# Editing a helical minibinder against a bacterial Gcp-like protein

The target is a bacterial Gcp-like domain-containing protein: MYLFIDTISNPVTYILFDSERNIVSEDFLELRGRESEYFLDSLLEFLSKNSLGYKDLQGVIVVNGPGSFTAMRIITLTINTLSFVHYIPLYSVDYFMLGELSGWTYPLLLRANRGEYLLKKAGNTIPELIAISDIEPGTYFGIGDVNDFTNGTISIQSTLRYPVFCKNFPIENPTERIEPIYIKKPNIT

The starting design is a 94-residue minibinder: EEEDDDDDDDDRERNRRLRKEFRKEMRKLIKQFLEEMKDEDDEEKKQEKIISLFKFLVKEFFIMLKELGDDDEEEEEVEEEFEDLMKELLYSLR

Here is the predicted structure of the unmutated complex.
């Protein structure tokens, strides 16, 4: 069993998939700014519902950004602690890679700050901060706020196809710890 | 009522004492735990004790946050301090 964790977006997402890459269980939790307080208990409860402890996992895949990490310090610390204690391999995936592996096509937009987005034009490019007023009209994949695009010239499609992601994610080269990617750094990759 | 002008200073001093006492107690618990682990040869038992301590420390951290009130800057400082304590624990286990 492999565990996928996304706590950066709301709802918080847990996905279990097997060695054949088939989803066994999913959970989507509305923790609404209390993510760090309830993360450990909610994760262990999800695993327990599936008759698993953390020690039974073959690996854990964690979305590490880009994002604002005000709440992520405790969550990242918790995951790194659990995997350290139980010797469970960790894998990072950023949101651009998650989207790409889920069937999103370039260009991609991710909401960064108030009035700003990260634009990634192609898979081998570095994301750029771009003001909303500078975004060319069109349809994009990514994550955005509908209130940022009130005149209808820009549309962002945000559906993540987790079954496609689970079959495509390369379970290779584990990391010893999850390292967050911060929006404010110019080299977000 | 204006007779409570000293209440802000009392609250800041109370919070400073709470934060100082929290750090002292957590470091004491971590030190005692690390001494106990030197004699623990059963890896499964050691893992259970580490997770048990981590759960307790996270719980105490959130209890202390609630006692500090709604000062966002102070909460961010305490979160950073707690992260540093937990990184120290992990480093000491390896």

The site is mostly helical. Target residues L40, I74, L77, T78, T81, L82, F84 and V85 form a largely nonpolar surface, bordered by E37, D41, R73 and H86. The binder lays its second and third helices across it.

All structures and binding outcomes here are computed, and none has been measured. Each step edits the working design, meaning the best binder so far, and edits are carried forward only when they improve the prediction.

## Along the binder's third helix

Step 1 is L90M/R94I. Binder L90 rests against target T81 and F84, while binder R94 touches F84 and hydrogen-bonds to its backbone. Is binding preserved in this variant?

Result: No, predicted binding is reduced, and both edits are dropped. The binder has no reliable placement, so new contacts can't be read. Isoleucine's side chain cannot hydrogen-bond, which may matter, but the methionine could share the blame.

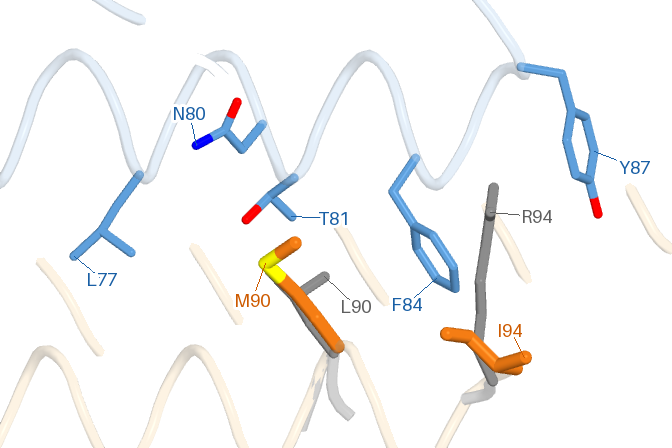
L90M/R94I near target L77, N80, T81, F84 and Y87, with old side chains gray, new ones orange and target residues blue. Throughout, dashed lines are the polar contacts of just the one model drawn; a bond that most other predictions lack is treated as absent in the text.

Step 2, E80D/E83D, shortens two acidic side chains. Binder E80 only grazes target R73, whereas binder E83 lies against it and forms a salt bridge. Does the pair favour binding or disfavour it?

Result: Neither, the prediction suggests, so the working design stands. D83 still touches target R73, but the salt bridge now comes from D80. One acid may be standing in for the other.

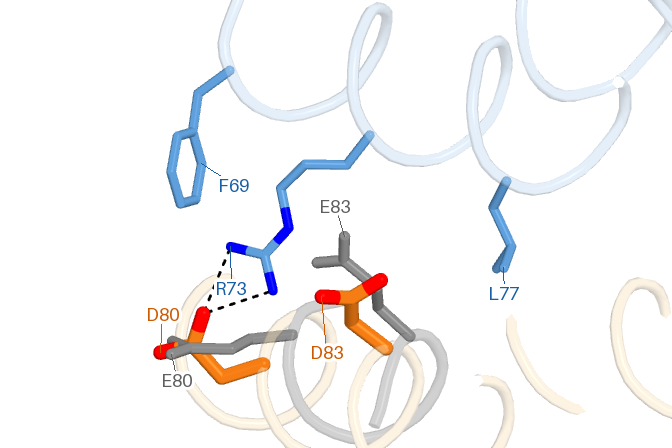
E80D/E83D with target F69, R73 and L77.

Step 3 is K55I/E83Y. It replaces binder K55, which leans on target L40 from the second helix, and binder E83, the partner of target R73. Is there any binding benefit?

Result: None. The pair is a predicted liability and is discarded. The modelled placement is too uncertain to interpret. Losing charges beside the target's charged rim is a plausible cost, though neither edit is tested alone.

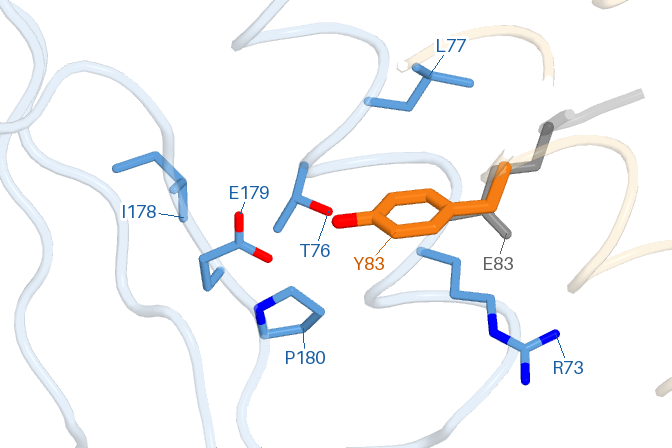
E83Y with target R73, T76, L77, I178, E179 and P180.

## Outside the contact surface

Step 4, E73K, reverses the charge of a binder residue that has no consistent contact with the target. Will the target be bound less tightly?

Result: No, about equally tightly in the prediction, and the edit is not kept. The lysine finds no steady partner either. Elsewhere, binder E80 gains a salt bridge to target R73, with no evident benefit.

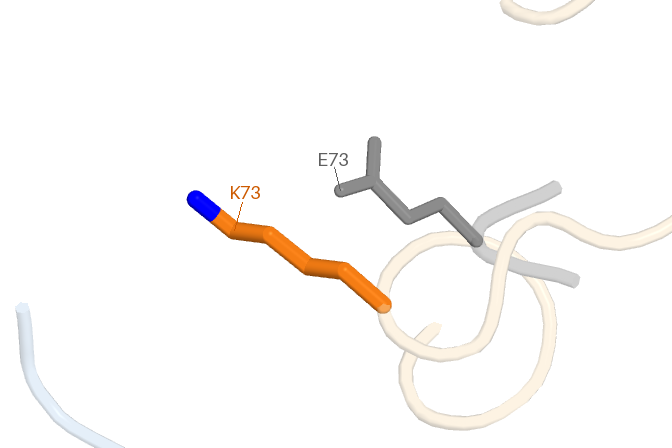
E73K on the binder, with no target residue close enough to draw.

Step 5 is E1S, at the binder's N-terminus, where the glutamate makes no lasting target contact. True or false: this costs some binding.

Result: False; predicted binding is retained. The serine also stays out of the interface, which probably explains the lack of effect. The working design is still the starting sequence.

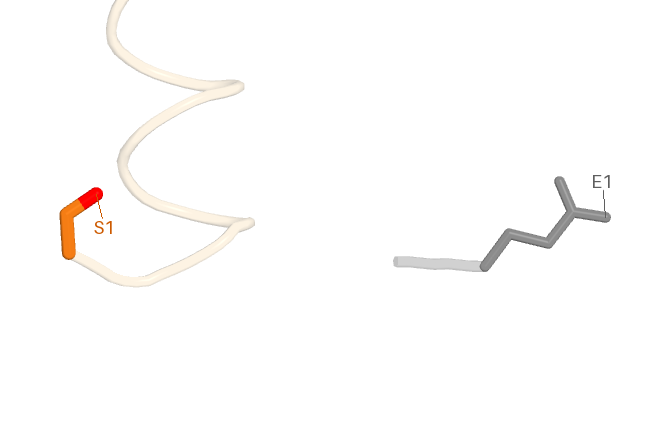
E1S, with the old binder laid onto the new pose and no target residue near enough to show.

## Along the binder's second helix

Step 6 is Q47E/F62Y. Binder Q47 touches target V85 and H86, hydrogen-bonding to H86 and to the V85 backbone. Binder F62 sits against target S36 and E37. Does binding survive these edits?

Result: Predicted binding is sharply reduced, with no dependable pose, and the pair is dropped. Glutamate lacks the amide that lets glutamine donate a hydrogen bond to a backbone carbonyl. That could explain the loss, but so could an awkward fit for the tyrosine hydroxyl.

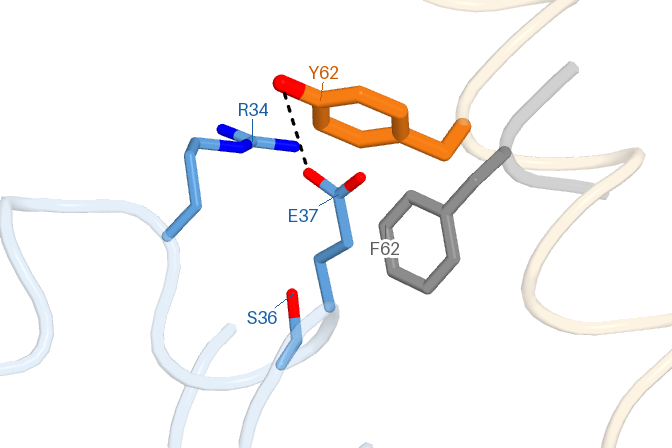
F62Y with target R34, S36 and E37.

Step 7 is E43R/K55R. Binder E43 just brushes target Y87, and binder K55 contacts target L40. Do two arginines favour binding or disfavour it?

Result: Neither, by the computed outcome, so they are not adopted. R43 still only brushes Y87. R55 touches target L40 and L44 and forms a salt bridge with D41. Such bridges on a protein surface compete with water, which may be why this one adds so little.

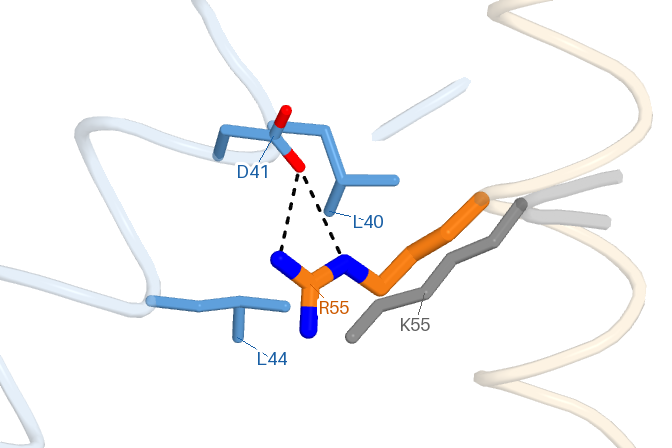
K55R with target L40, D41 and L44.

## The target helix around I74 and L77

Step 8 is E79F. Binder E79 makes only glancing contact with target T70. Is there any binding benefit from an aromatic ring here?

Result: Yes, a predicted benefit, and E79F joins the working design. The ring settles against target T70 and I74, although binder F61 loses its own contact with I74. Phenylalanine probably covers this partly nonpolar patch better than a carboxylate, which prefers to stay in water.

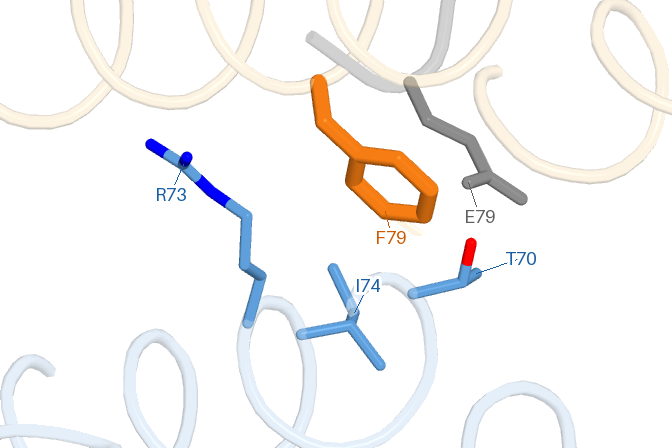
E79F with target T70, R73 and I74.

Step 9 is F54Y/E76V. Binder F54 nestles among target L40, T78 and T81, and binder E76 touches target F69. Will the target be held less tightly afterwards?

Result: No, more tightly in the prediction, and both edits are carried forward. Binder Y54 keeps the ring's contacts, adds target L77, and hydrogen-bonds to the side chain and backbone of T78. V76 still touches F69. Binder F61 regains target I74, and binder K87 is no longer close to the like charge of target R177. A hydroxyl with ready partners is an appealing explanation, but the valine may contribute too.

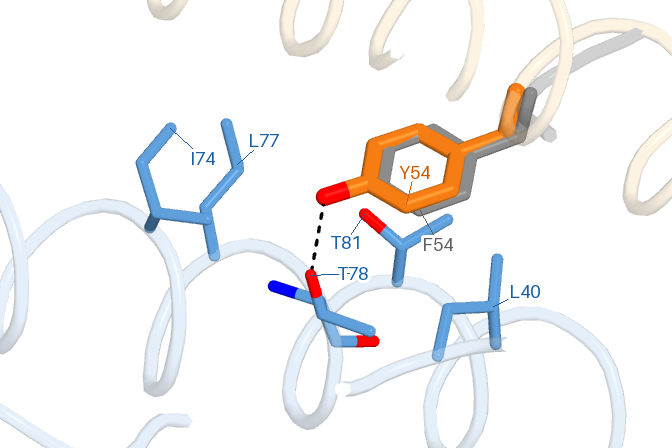
F54Y with target L40, I74, L77, T78 and T81.

Step 10 is M86I. Binder M86 lies against target L77. True or false: the shorter, branched side chain costs some binding.

Result: False; the design gains predicted binding, and M86I is kept. Isoleucine touches the same leucine, while binder F61 loses target I74 and binder K87 is again near target R177. These contacts don't explain the gain. Perhaps the stiffer side chain gives up less freedom on binding.

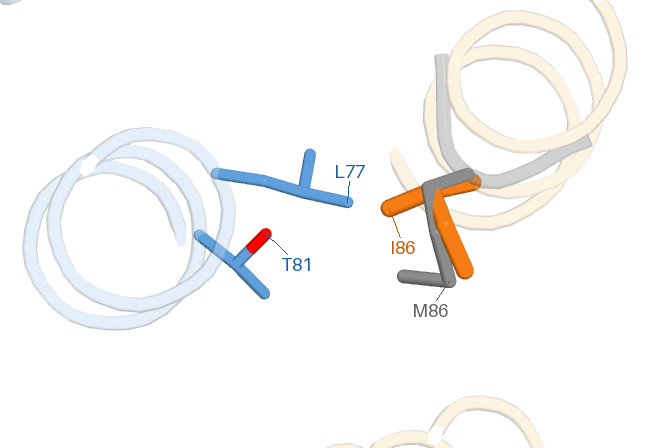
M86I with target L77 and T81.

## The margins of the interface

Step 11, D72S, removes a charge from the binder's third helix, where D72 has no regular target partner. Is binding preserved?

Result: Yes, essentially preserved in the prediction, and the working design stays as it is. Serine makes no steady contact either. Binder F82 picks up target I74, to little apparent effect.

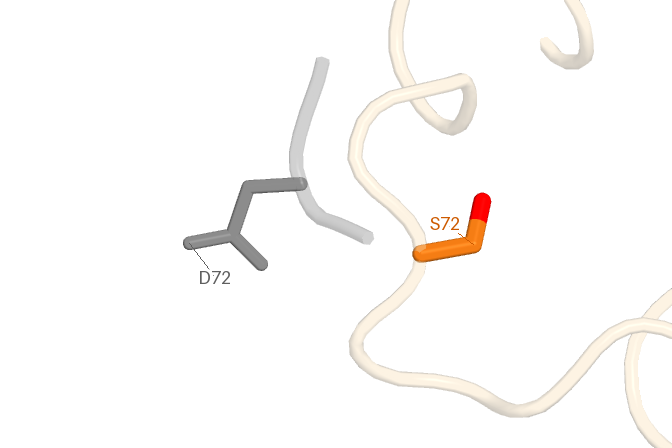
D72S, with the old binder laid onto the new pose and no target residue within drawing range.

Step 12 is K59W. In the working design, binder K59 has no stable contact with the target. Does a bulky tryptophan favour binding or disfavour it?

Result: Neither, it seems from the prediction, and lysine stays. Binder V76 gains a contact with target I188, but the tryptophan itself finds nothing lasting. A large ring presumably needs a surface to cover before it can help.

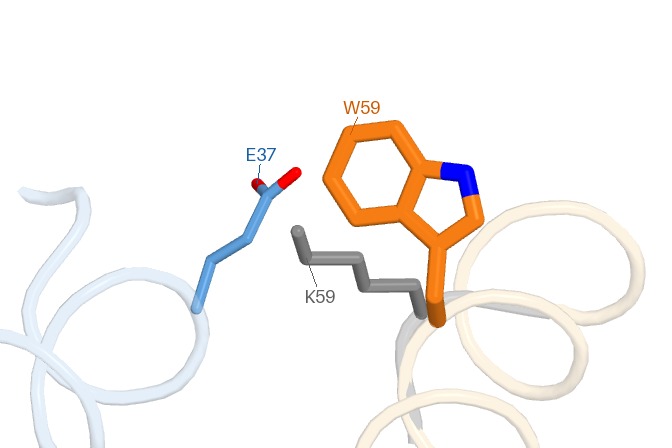
K59W with target E37.

## Across the site, from target H86 to F69

Step 13 is Q47L/V58D. Binder Q47 hydrogen-bonds to target H86 and the V85 backbone, and binder V58 touches target I74. Does binding benefit at all?

Result: No. The pair is a large predicted liability and is discarded. L47 keeps contact with V85 but loses the hydrogen bonds, and D58 lies against target L40. Binder F61 regains target I74, but other links disappear: binder Y54 to the target T78 backbone, binder E75 to target T70, and binder Y91 to target F84. Removing the amide and placing a charge against nonpolar surface are both likely costs.

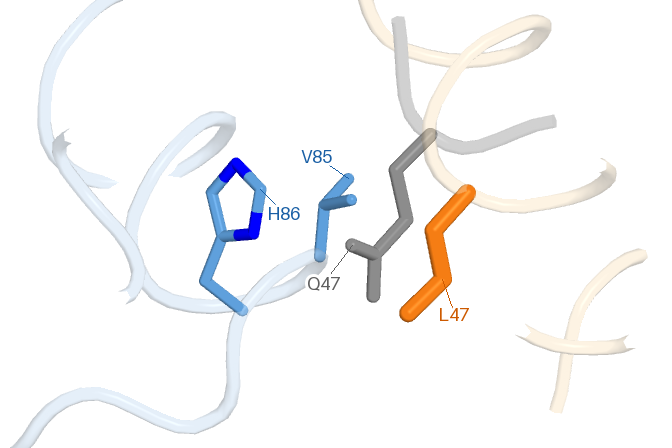
Q47L with target V85 and H86.

Step 14 is Y54F/F79H. Binder Y54 hydrogen-bonds to target T78 amid its ring contacts, and binder F79 now rests on target R73 and I74. Will the target be bound less tightly?

Result: No, it is expected to be bound about as tightly, and the working design keeps Y54 and F79. F54 retains the packing without the hydrogen bonds. H79 touches target F69, T70, R73 and I74, and binder F61 returns to I74. Either the hydroxyl matters less than step 9 suggests, or the histidine offsets its loss.

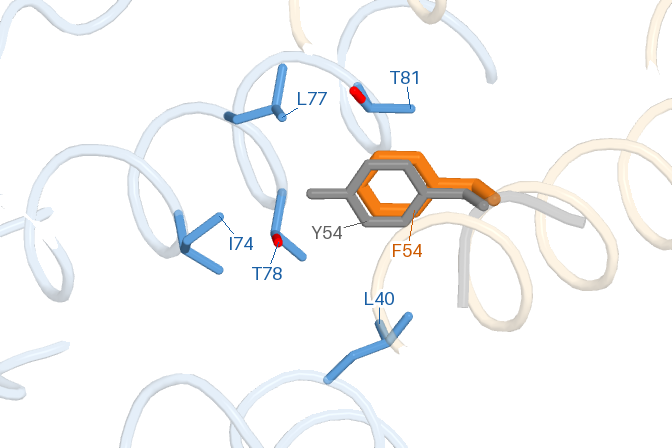
Y54F with target L40, I74, L77, T78 and T81.

Step 15 is I51Q/V76E, which includes a return to the original glutamate. Binder I51 contacts target L82 and V85, and binder V76 contacts target F69. True or false: making both positions polar costs some binding.

Result: False; computed binding improves, and both edits enter the working design. Q51 stays against L82 and hydrogen-bonds to target H86, while binder Q47 gives up its bond to that histidine. E76 keeps F69 and adds a salt bridge to target R73. Binder F61 and F82 gain target I74, and binder I86 gains target T81, though binder E75 loses its bond to target T70. Each new side chain seems to suit the rim by combining packing with a polar partner, so neither gets sole credit.

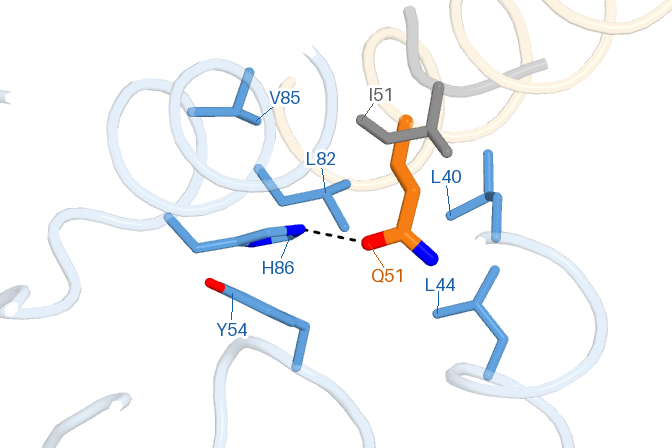
I51Q with target L40, L44, Y54, L82, V85 and H86.

Step 16 is Q51K/F79Q. Binder Q51 touches target L82 and bonds to H86, while binder F79 covers target R73, I74 and L77. Is binding preserved in this variant?

Result: No, predicted binding is greatly reduced, and the edits are dropped. The binder adopts a different pose, in which K51 only skims target L40, D41 and L44. Q79 touches target L77 and hydrogen-bonds to target R73 and T76. Losing the ring, the H86 bond or both may undermine the earlier arrangement.

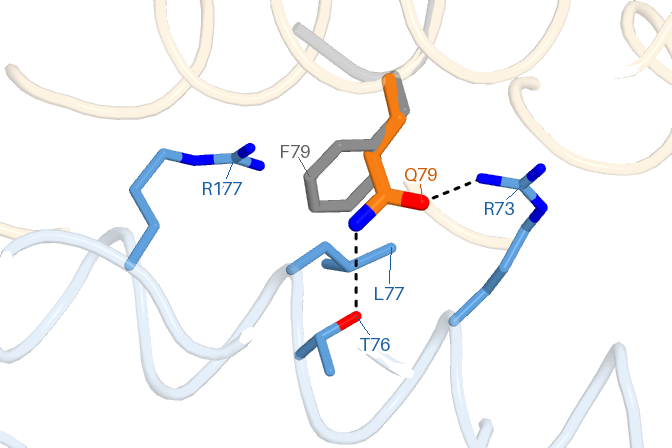
F79Q with target R73, T76, L77 and R177, the old binder laid onto the new pose.

Step 17 is Q51L/K59F. Binder Q51 has its contacts with target L82 and H86, and binder K59 by now forms a salt bridge with target D41. Do nonpolar replacements favour binding or disfavour it?

Result: They disfavour it in the prediction and are not kept. L51 touches L82 and H86 without a hydrogen bond, and F59 has no steady partner. Binder Q47 recovers its bond to H86, while binder I86 loses target T81. The lost polar interactions probably contribute, though their shares can't be separated.

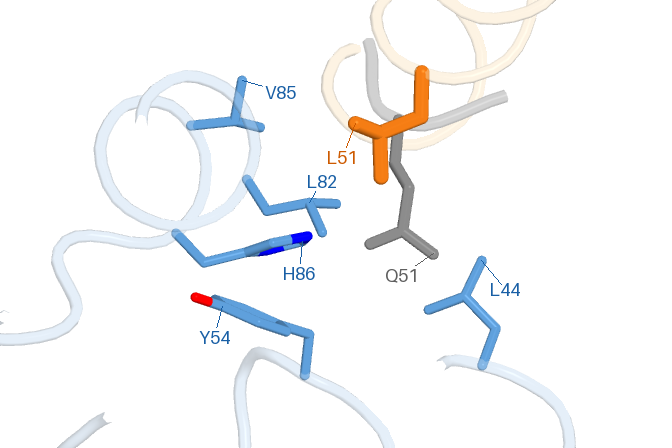
Q51L with target L44, Y54, L82, V85 and H86.

## The whole interface

The best design overall comes from step 15: EEEDDDDDDDDRERNRRLRKEFRKEMRKLIKQFLEEMKDEDDEEKKQEKIQSLYKFLVKEFFIMLKELGDDDEEEEEVFEEFEDLIKELLYSLR

It carries I51Q/F54Y/E79F/M86I, with position 76 back at glutamate. Its predicted binding is far better than that of the starting design, and its interface is modelled with confidence.

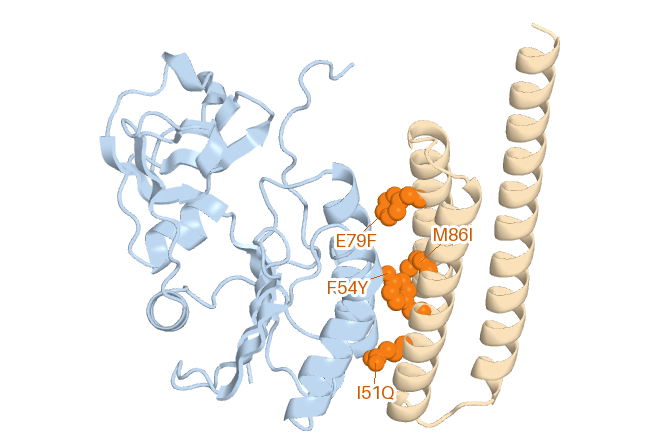
The final complex, with the target pale blue, the binder pale orange and side chains that differ from the start as orange spheres.

The predictions favour a nonpolar centre over target I74, L77, T78 and T81, supplied by binder Y54, F61, F79, F82, I86 and L90. The clearest evidence is for phenylalanine at 79 and isoleucine at 86, since each helps as a single edit. Rings suit both 54 and 79, with phenylalanine and histidine together doing about as well as tyrosine and phenylalanine.

Around that centre, they favour polar side chains with partners. Binder Q47 and Q51 meet the target's V85 backbone and H86, and binder R94 meets the target's F84 backbone and Y87. Binder E76 pairs with target R73, while binder lysines 55, 59 and 66 face target D41 and E37. Support for these comes from paired edits or modelled contacts alone, so it is less certain.

The predictions argue against edit pairs that replace the glutamines at binder 47 or 51, put an acid at 58, trade the ring at 79 for glutamine, strip the charges from both 55 and 83, or replace L90 and R94 together. Single edits at positions with no steady target contact leave predicted binding about where it was.